How do you cover a greasy patch of protein while satisfying the charges around its rim? That is the problem posed by this site on a carboxymuconolactone decarboxylase-like domain-containing protein from Rhodobacterales, where leucines, methionines and aromatic rings lie among aspartates and arginines.

The target sequence is: MAHNPAVLDGFLSFWAALDQSGLSAEDREVICMDMAVQNGCHYCVPAHLGMAQARGVDMVMIEQIAQGALLSGNSRAAKLQGLTRRLVETGGQLSDGELEQARADGFDNAQLVAIVAEIAHCHFTNSFNRLARTEPDAHFPDWP

The starting design, an 82-residue minibinder with three helices, is: SRFDRLQRRFRRKYRARVRELARDDPDPDDYSDYARDAFLETIDDFRDLYDDAKDRGDDDDEGDELLRALRVLLRFLKSLLA

Folding the sequences together gives this model.
Amino acid sequence: MAHNPAVLDGFLSFWAALDQSGLSAEDREVICMDMAVQNGCHYCVPAHLGMAQARGVDMVMIEQIAQGALLSGNSRAAKLQGLTRRLVETGGQLSDGELEQARADGFDNAQLVAIVAEIAHCHFTNSFNRLARTEPDAHFPDWP
Amino acid sequence: SRFDRLQRRFRRKYRARVRELARDDPDPDDYSDYARDAFLETIDDFRDLYDDAKDRGDDDDEGDELLRALRVLLRFLKSLLA
């Protein structure tokens, strides 16, 4: 990414905006982990485990997503994982009923914008790490 | 979290450096060089923070949290250099 500094600068600005988007750290880690698993980004999965741990989110739940599971039940995390998959599958073209259900599940319009933005951020990082062939932990020898 | 505060500090320092370089040299065609230089310099600051914290050898929970958060952040920043 640093080989194109204009893109790097834009990415860092977008990352800063996501930090203030209104989604909780847990919301963001659910989106990013599910995206990493579905995209098959081998670097991104362990990277997001580390970030989730450093942020103090529910690691039992995040590890389930990392293993490819669909979360069960009616938790916010389960609803968000399902919504993320539908947004990715449809390219944002949710039916009126799906959009109504998302709002009923507690995702208001500002959060829906933030979820779409987080998905785009994850697509960018996942695609770049796969293109660059980033290896897990290989870049920091002797660091756990 | 400490990680969230460190990443905000990183982005703030990076942005401040870009603005300083752009003000001191107002050629808009050089913006890409300002962004690259600011990013590398700010990474070096945070690598120094990690090394200083590690050399201090603080074994309490606050020292361990700092090192863990810096390691996670630095690994992410390293991935952007690839």

All structures and binding outcomes here are computed, not measured. Each trial makes several swaps in the parent, the best design so far. Residues belong to the binder unless labelled as the target's.

Trial 1 puts phenylalanine in place of Gln7, methionine in place of Tyr14 and glutamate in place of Tyr31. The predicted consequence is greatly weakened binding. In the parent, Gln7 hydrogen-bonds to target Trp15 and Asp19, and both tyrosines to target Asp9. The variant cannot be placed reliably, but losing those bonds and bringing an acid near an aspartate could both hurt.

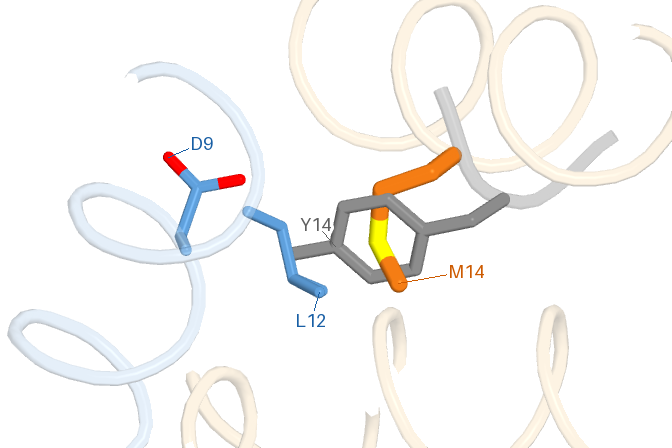
Methionine (orange) in place of Tyr14 (gray), laid onto the parent's pose beside target Asp9 and Leu12 (blue). Throughout, dashed lines are the polar contacts of just the one model drawn; the description keeps to bonds found in a majority of the models.

Trial 2 has methionine in place of Asp4, histidine in place of Arg8 and isoleucine in place of Arg15, all on helix 1. Its modelled grip is looser than before. No dependable pose emerges, though the swaps remove two salt bridges, from Asp4 to target Arg55 and from Arg15 to target Asp9. Arg8 only grazes the target in the parent.

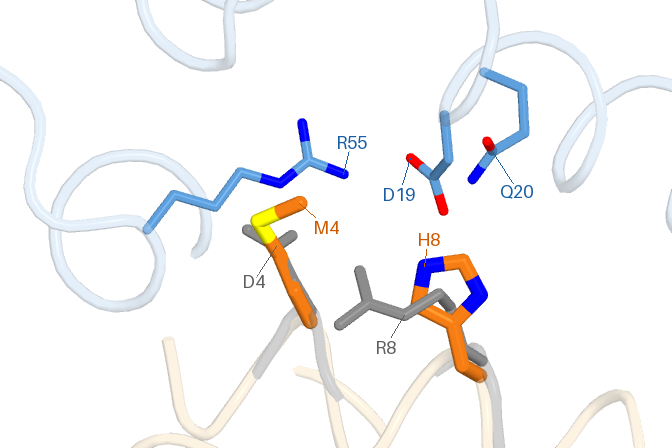
Histidine in place of Arg8 and methionine in place of Asp4, with target Asp19, Gln20 and Arg55.

Trial 3 uses histidine in place of Arg8, tyrosine in place of Phe39 and glutamate in place of Leu74. The computed outcome against the parent is a large loss. Phe39, on helix 2, normally rests against target Leu8 and Leu12, and Leu74, on helix 3, against target Trp143. Polar groups may suit these oily surfaces poorly, although the new geometry is uncertain.

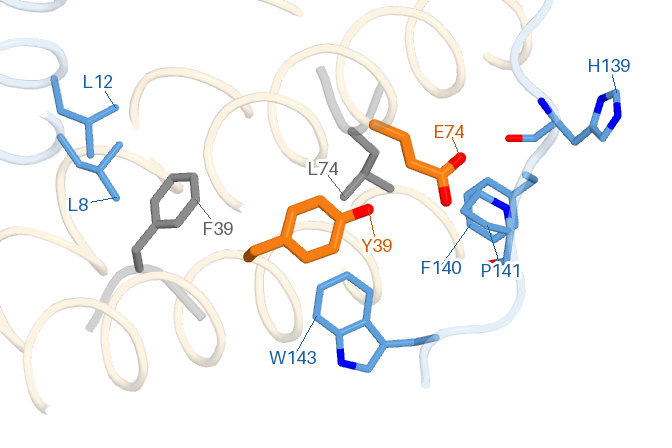
Glutamate in place of Leu74 and tyrosine in place of Phe39, with target Leu8, Leu12 and Trp143.

Carrying lysine in place of Gln7 and tyrosine in place of Phe76, trial 4 is predicted to be a stronger binder than the parent. Lys7 stays against target Trp15 and turns a hydrogen bond with target Asp19 into a salt bridge, despite the nearby positive charge of target Arg28. Tyr76 keeps the ring's contacts with target Phe11, Trp15 and Met51 while adding a hydrogen bond to target His121. Either swap could be responsible, and both enter the new parent.

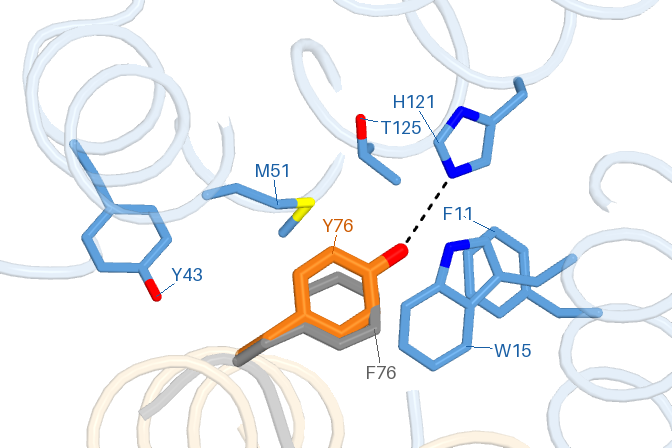
Tyrosine in place of Phe76, with target Phe11, Trp15, Met51 and His121.

Trial 5 puts aspartate in place of Tyr14, histidine in place of Ala35 and methionine in place of Arg47. The computed effect on binding is strongly unfavorable. With no trustworthy pose, the reasons are guesses: Asp14 may repel target Asp9, His35 may crowd target Pro5, and Met47 cannot reproduce arginine's hydrogen bond to the backbone of target Asp142.

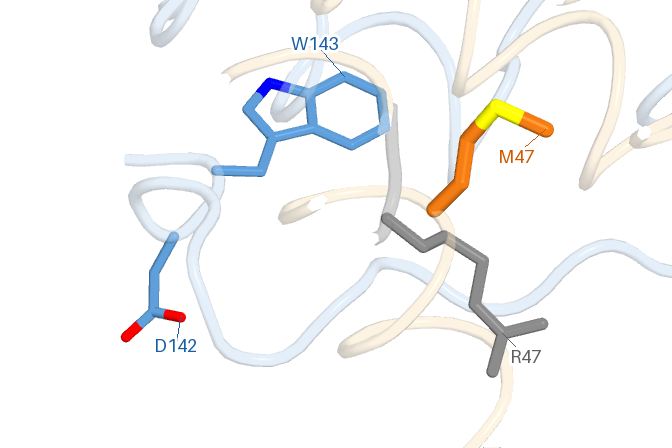
Methionine in place of Arg47, with target Asp142 and Trp143.

With methionine in place of Phe39 and isoleucine in place of Leu80, trial 6 is expected to show a large loss in affinity. Met39 still touches target Leu8 and Leu12. Ile80 keeps leucine's packing partners but loses a backbone hydrogen bond to target Ala2. These modest changes hardly explain such a drop, so side-chain shape may matter.

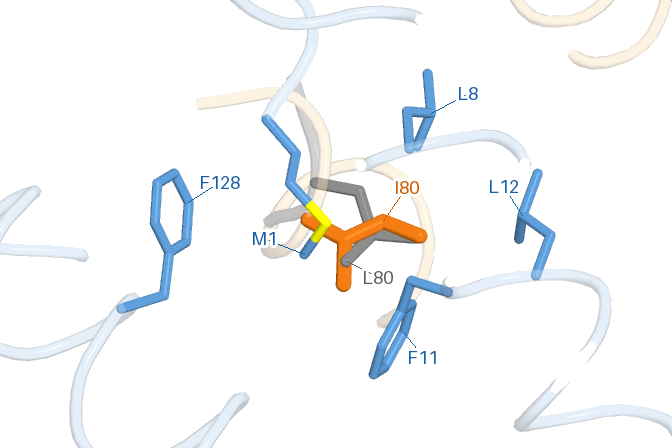
Isoleucine in place of Leu80, with target Met1, Leu8 and Phe11.

Trial 7 has leucine in place of Ile43 and alanine in place of Val72. The predicted consequence is roughly preserved binding. Leu43 meets target Trp143 as isoleucine does, while Ala72 lets go of target Gly50 but holds target Met51. Both positions seem to tolerate these nonpolar substitutes, but the parent stays as it is.

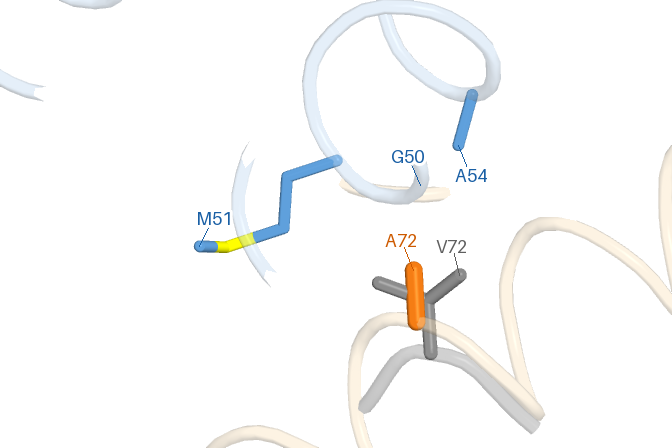
Alanine in place of Val72, with target Gly50, Met51 and Ala54.

Trial 8 uses glutamine in place of both Arg11 and Val72, and valine in place of Ala82. The modelled grip loosens. Gln11 trades a hydrogen bond to target Ser13 for one to the backbone of target Leu12. Gln72 loses touch with target Met51, and Val82, at the binder's tail, gives up a backbone hydrogen bond to target Met1. Either lost contact could contribute.

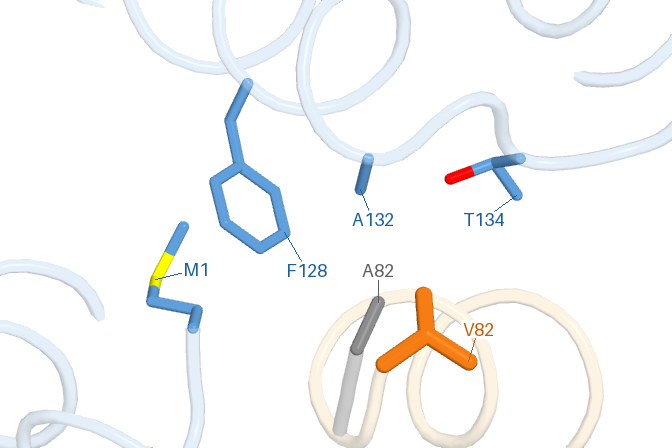
Valine in place of Ala82, with target Met1, Phe128, Ala132 and Thr134.

Trial 9 puts threonine in place of Ser1, methionine in place of Arg15 and leucine in place of Phe39. Against the parent, the computed outcome is a heavy loss. The pose is unresolved, including whether Thr1 still meets target Arg55. Methionine cannot keep the salt bridge to target Asp9, and leucine may cover target Leu8 and Leu12 less well than a ring.

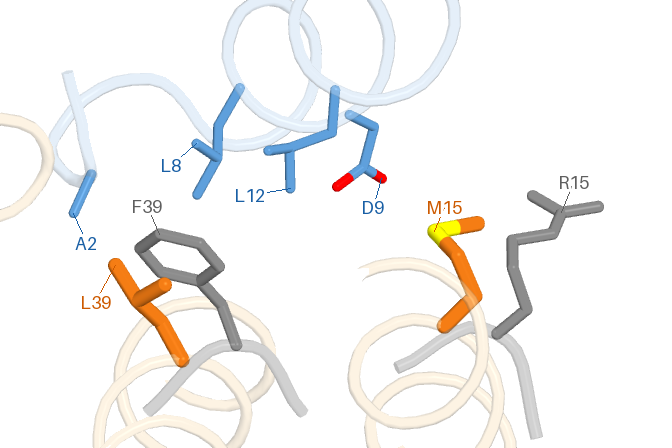
Leucine in place of Phe39 and methionine in place of Arg15, with target Leu8, Asp9 and Leu12.

Carrying phenylalanine in place of Tyr14, arginine in place of Lys78 and isoleucine in place of Ala82, trial 10 is predicted to be a weaker binder. Arg78 gains a salt bridge to target Asp137, and Ile82 leans on target Thr134 instead of target Phe128. But Phe14 lacks the hydroxyl that bonds to target Asp9, which may help outweigh the new bridge.

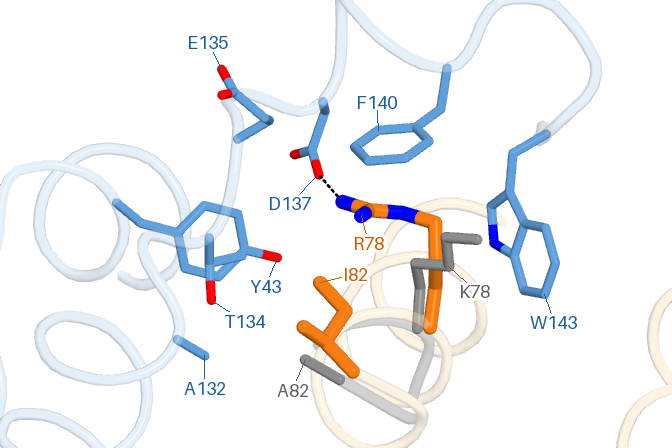
Isoleucine in place of Ala82 and arginine in place of Lys78, with target Thr134, Asp137, Phe140 and Trp143.

Trial 11 has glutamine in place of Arg11 and asparagine in place of Ala82. The computed effect is essentially null, and neither swap is kept. Asn82 retains the backbone bond to target Met1 and adds a hydrogen bond to target Thr134. Gln11 behaves as in trial 8, suggesting that the loss there comes from position 72 or 82.

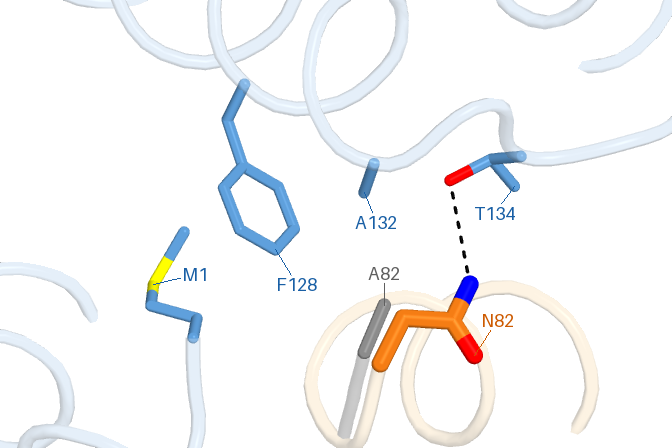
Asparagine in place of Ala82, with target Met1, Phe128 and Thr134.

With leucine in place of Ala35, arginine in place of Lys78 and phenylalanine in place of Leu80, trial 12 is expected to gain affinity. Leu35 reaches target Asp9 as well as target Pro5. Arg78 again bridges to target Asp137 while lying against target Phe140 and Trp143. Phe80 keeps leucine's contacts and extends to target Leu12 and Trp15, plausibly filling the greasy patch better. Tyr76 loses its bond to target His121, which therefore looks dispensable. The three swaps go forward together as the new parent.

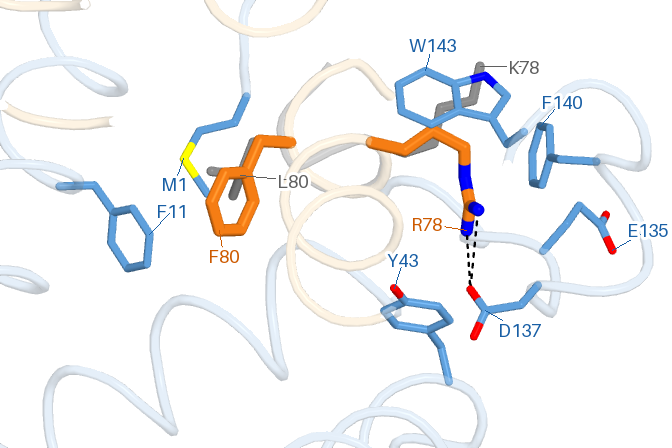
Phenylalanine in place of Leu80 and arginine in place of Lys78, with target Met1, Phe11, Asp137 and Phe140.

Trial 13 uses leucine in place of Arg11 and tyrosine in place of both Arg36 and Phe39. The predicted consequence is sharply weakened binding. The binder shifts, with Leu11 settling against target Leu12, Trp15 and Ala16. Tyr36 loses target Pro5, and Tyr39 leaves target Leu8 and Leu12, perhaps because its hydroxyl is hard to bury there.

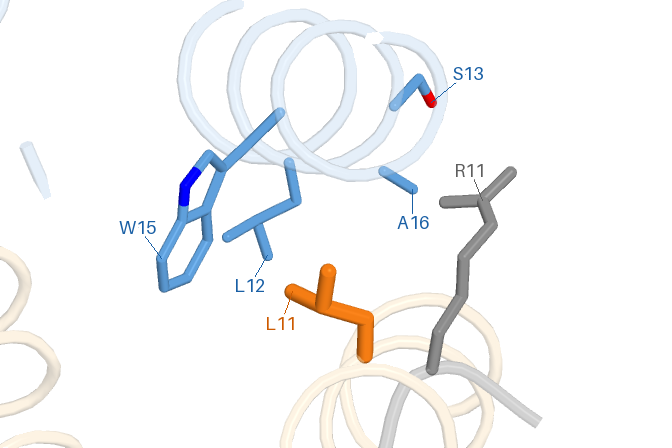
Leucine in place of Arg11, with target Leu12, Ser13, Trp15 and Ala16.

Trial 14 puts valine in place of Phe39 and tryptophan in place of Arg75. Its modelled grip is looser than the parent's. The smaller Val39 reaches target Leu8 but no longer target Leu12. Trp75 spreads over the target's C-terminal loop but forfeits the salt bridge to target Asp137. The added packing apparently fails to make up the difference.

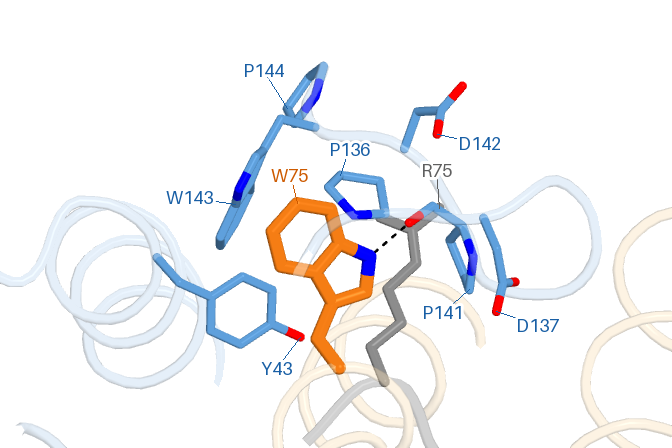
Tryptophan in place of Arg75, with target Tyr43, Pro136, Asp137 and Trp143.

Trial 15 has leucine in place of Arg11 and alanine in place of Ser32. The computed outcome is a loss. Leu11 again finds target Leu12, Trp15 and Ala16, while Ala32 merely brushes target Ala2. The binder shifts here too, taking Leu35 off target Pro5 and Asp9, so better local packing may come at the expense of helix 2.

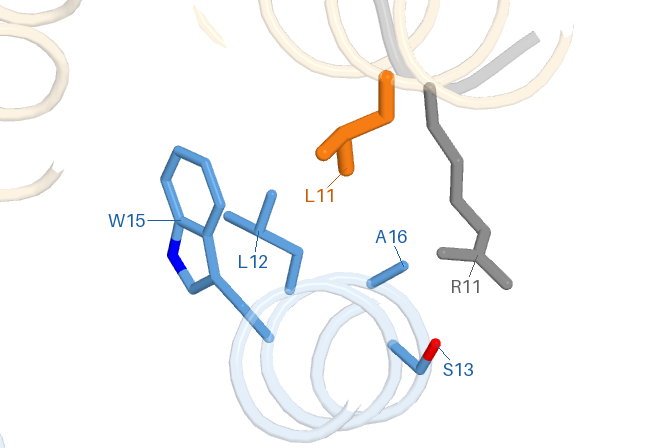
Leucine in place of Arg11, beside target Leu12, Ser13, Trp15 and Ala16.

Carrying phenylalanine in place of Lys7 and tryptophan in place of Tyr14, trial 16 is predicted to be a much weaker binder. Both rings find hydrophobic partners, including target Leu12. However, the lysine's salt bridge to target Asp19 and the tyrosine's hydrogen bond to target Asp9 disappear. Extra bulk seems a poor substitute for pairing with these acids.

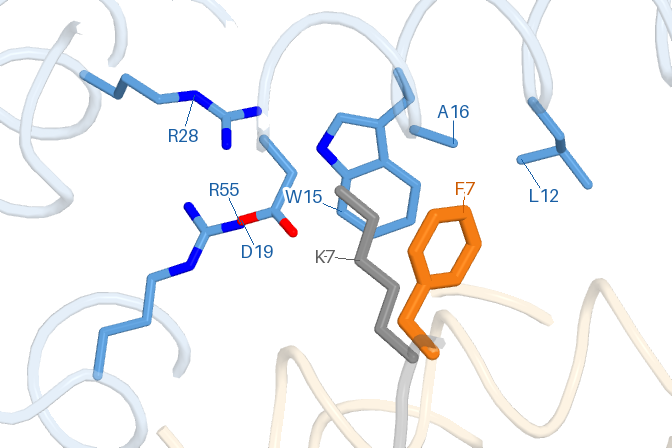
Phenylalanine in place of Lys7, with target Leu12, Trp15, Ala16 and Asp19.

Trial 17 uses asparagine in place of Tyr14, leucine in place of Arg36 and tryptophan in place of Phe39. The computed effect is severely unfavorable. No reliable structure shows whether Leu36 still meets target Pro5. Asparagine may be too short to span target Asp9 and Leu12, and tryptophan too large for phenylalanine's space.

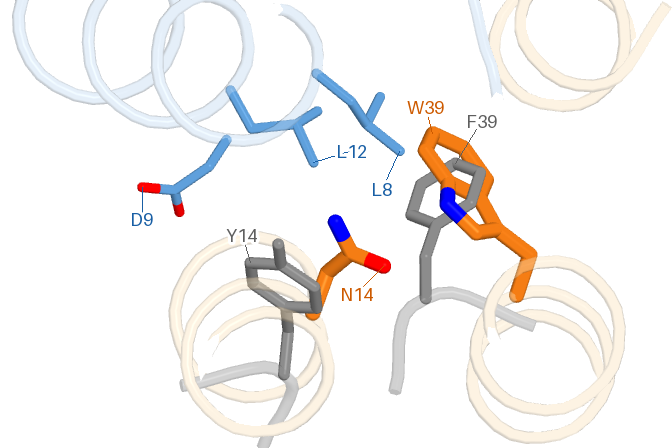
Tryptophan in place of Phe39 and asparagine in place of Tyr14, with target Leu8, Asp9 and Leu12.

With glutamate in place of Phe3, glutamine in place of Lys7 and arginine in place of Leu35, trial 18 is expected to suffer a steep loss in affinity. Glu3 largely abandons the ring's packing against target Met51, Ala54 and Arg55, and Gln7 loses the salt bridge to target Asp19. A new bridge from Arg35 to target Asp9 evidently does not compensate.

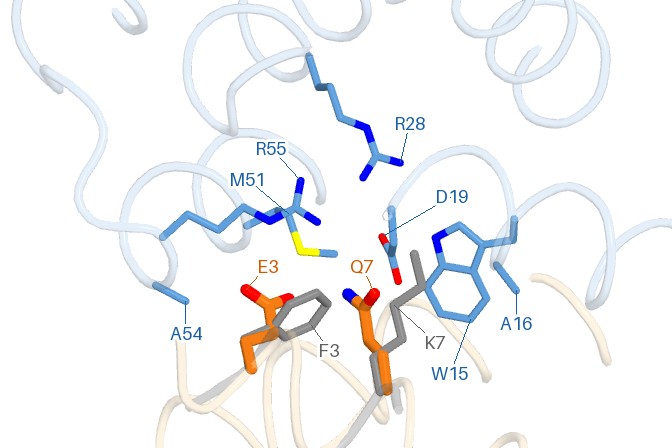
Glutamine in place of Lys7 and glutamate in place of Phe3, with target Trp15, Asp19, Met51 and Arg55.

Trial 19 puts leucine in place of Arg11, proline in place of Ser32 and glutamine in place of Ala82. The predicted consequence is strengthened binding. Leu11 exchanges target Ser13 for the oilier target Leu12, and Pro32 nestles against target Pro5, which serine only skims. Gln82 loses the backbone bond to target Met1 but touches target Phe128 and Thr134, so that bond is apparently optional. Unlike the earlier Leu11 variants, this one holds its pose, perhaps because proline steadies helix 2, though no swap is tested alone. All three are kept.

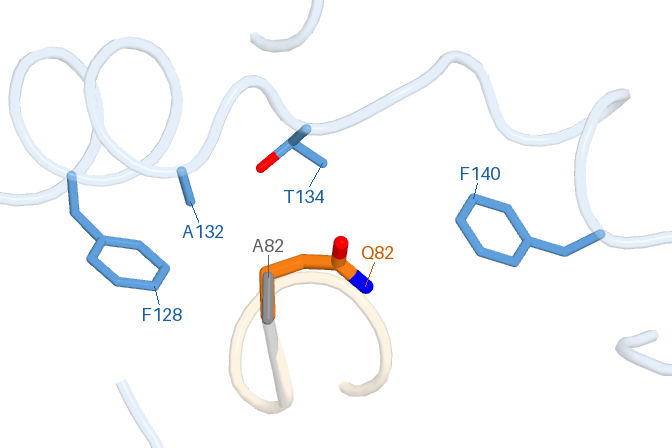
Glutamine in place of Ala82, with target Phe128, Ala132, Thr134 and Phe140.

That design is the best overall and is predicted to bind far better than the start. It carries Lys7 and Tyr76 from trial 4, Leu35, Arg78 and Phe80 from trial 12, and Leu11, Pro32 and Gln82 from trial 19.

Its sequence is: SRFDRLKRRFLRKYRARVRELARDDPDPDDYPDYLRDAFLETIDDFRDLYDDAKDRGDDDDEGDELLRALRVLLRYLRSFLQ

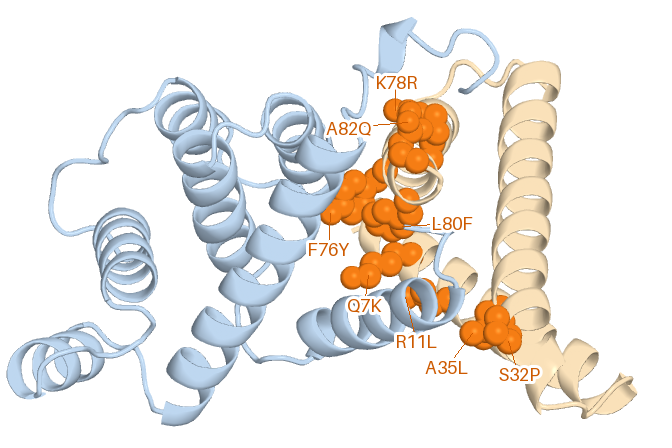
The final complex, with the target pale blue, the binder pale orange and side chains that differ from the start as orange spheres.

So what does this target want? Because the swaps come in groups, each preference is an inference. The predictions favor an aromatic center: phenylalanines at binder positions 39 and 80 over target Leu8 and Leu12, Tyr76 against target Trp15 and Met51, and Phe3 beside target Ala54. Compact nonpolar residues suit positions 43 and 72. Pro32 and Leu35 cover target Pro5, while Leu11 appears in a gain only alongside Pro32 and Gln82.

Around that center, the predictions favor partners for the target's acids: lysine at 7 for target Asp19, tyrosine at 14 for target Asp9, and arginines at 75 and 78 near target Asp137. They disfavor acids at the hydrophobic positions 3 and 74, and trading charge pairs for bulk. Most consistently, they favor leaving Tyr14 and Phe39 alone, since every variant that replaces either, even with a close relative, is predicted to bind more weakly.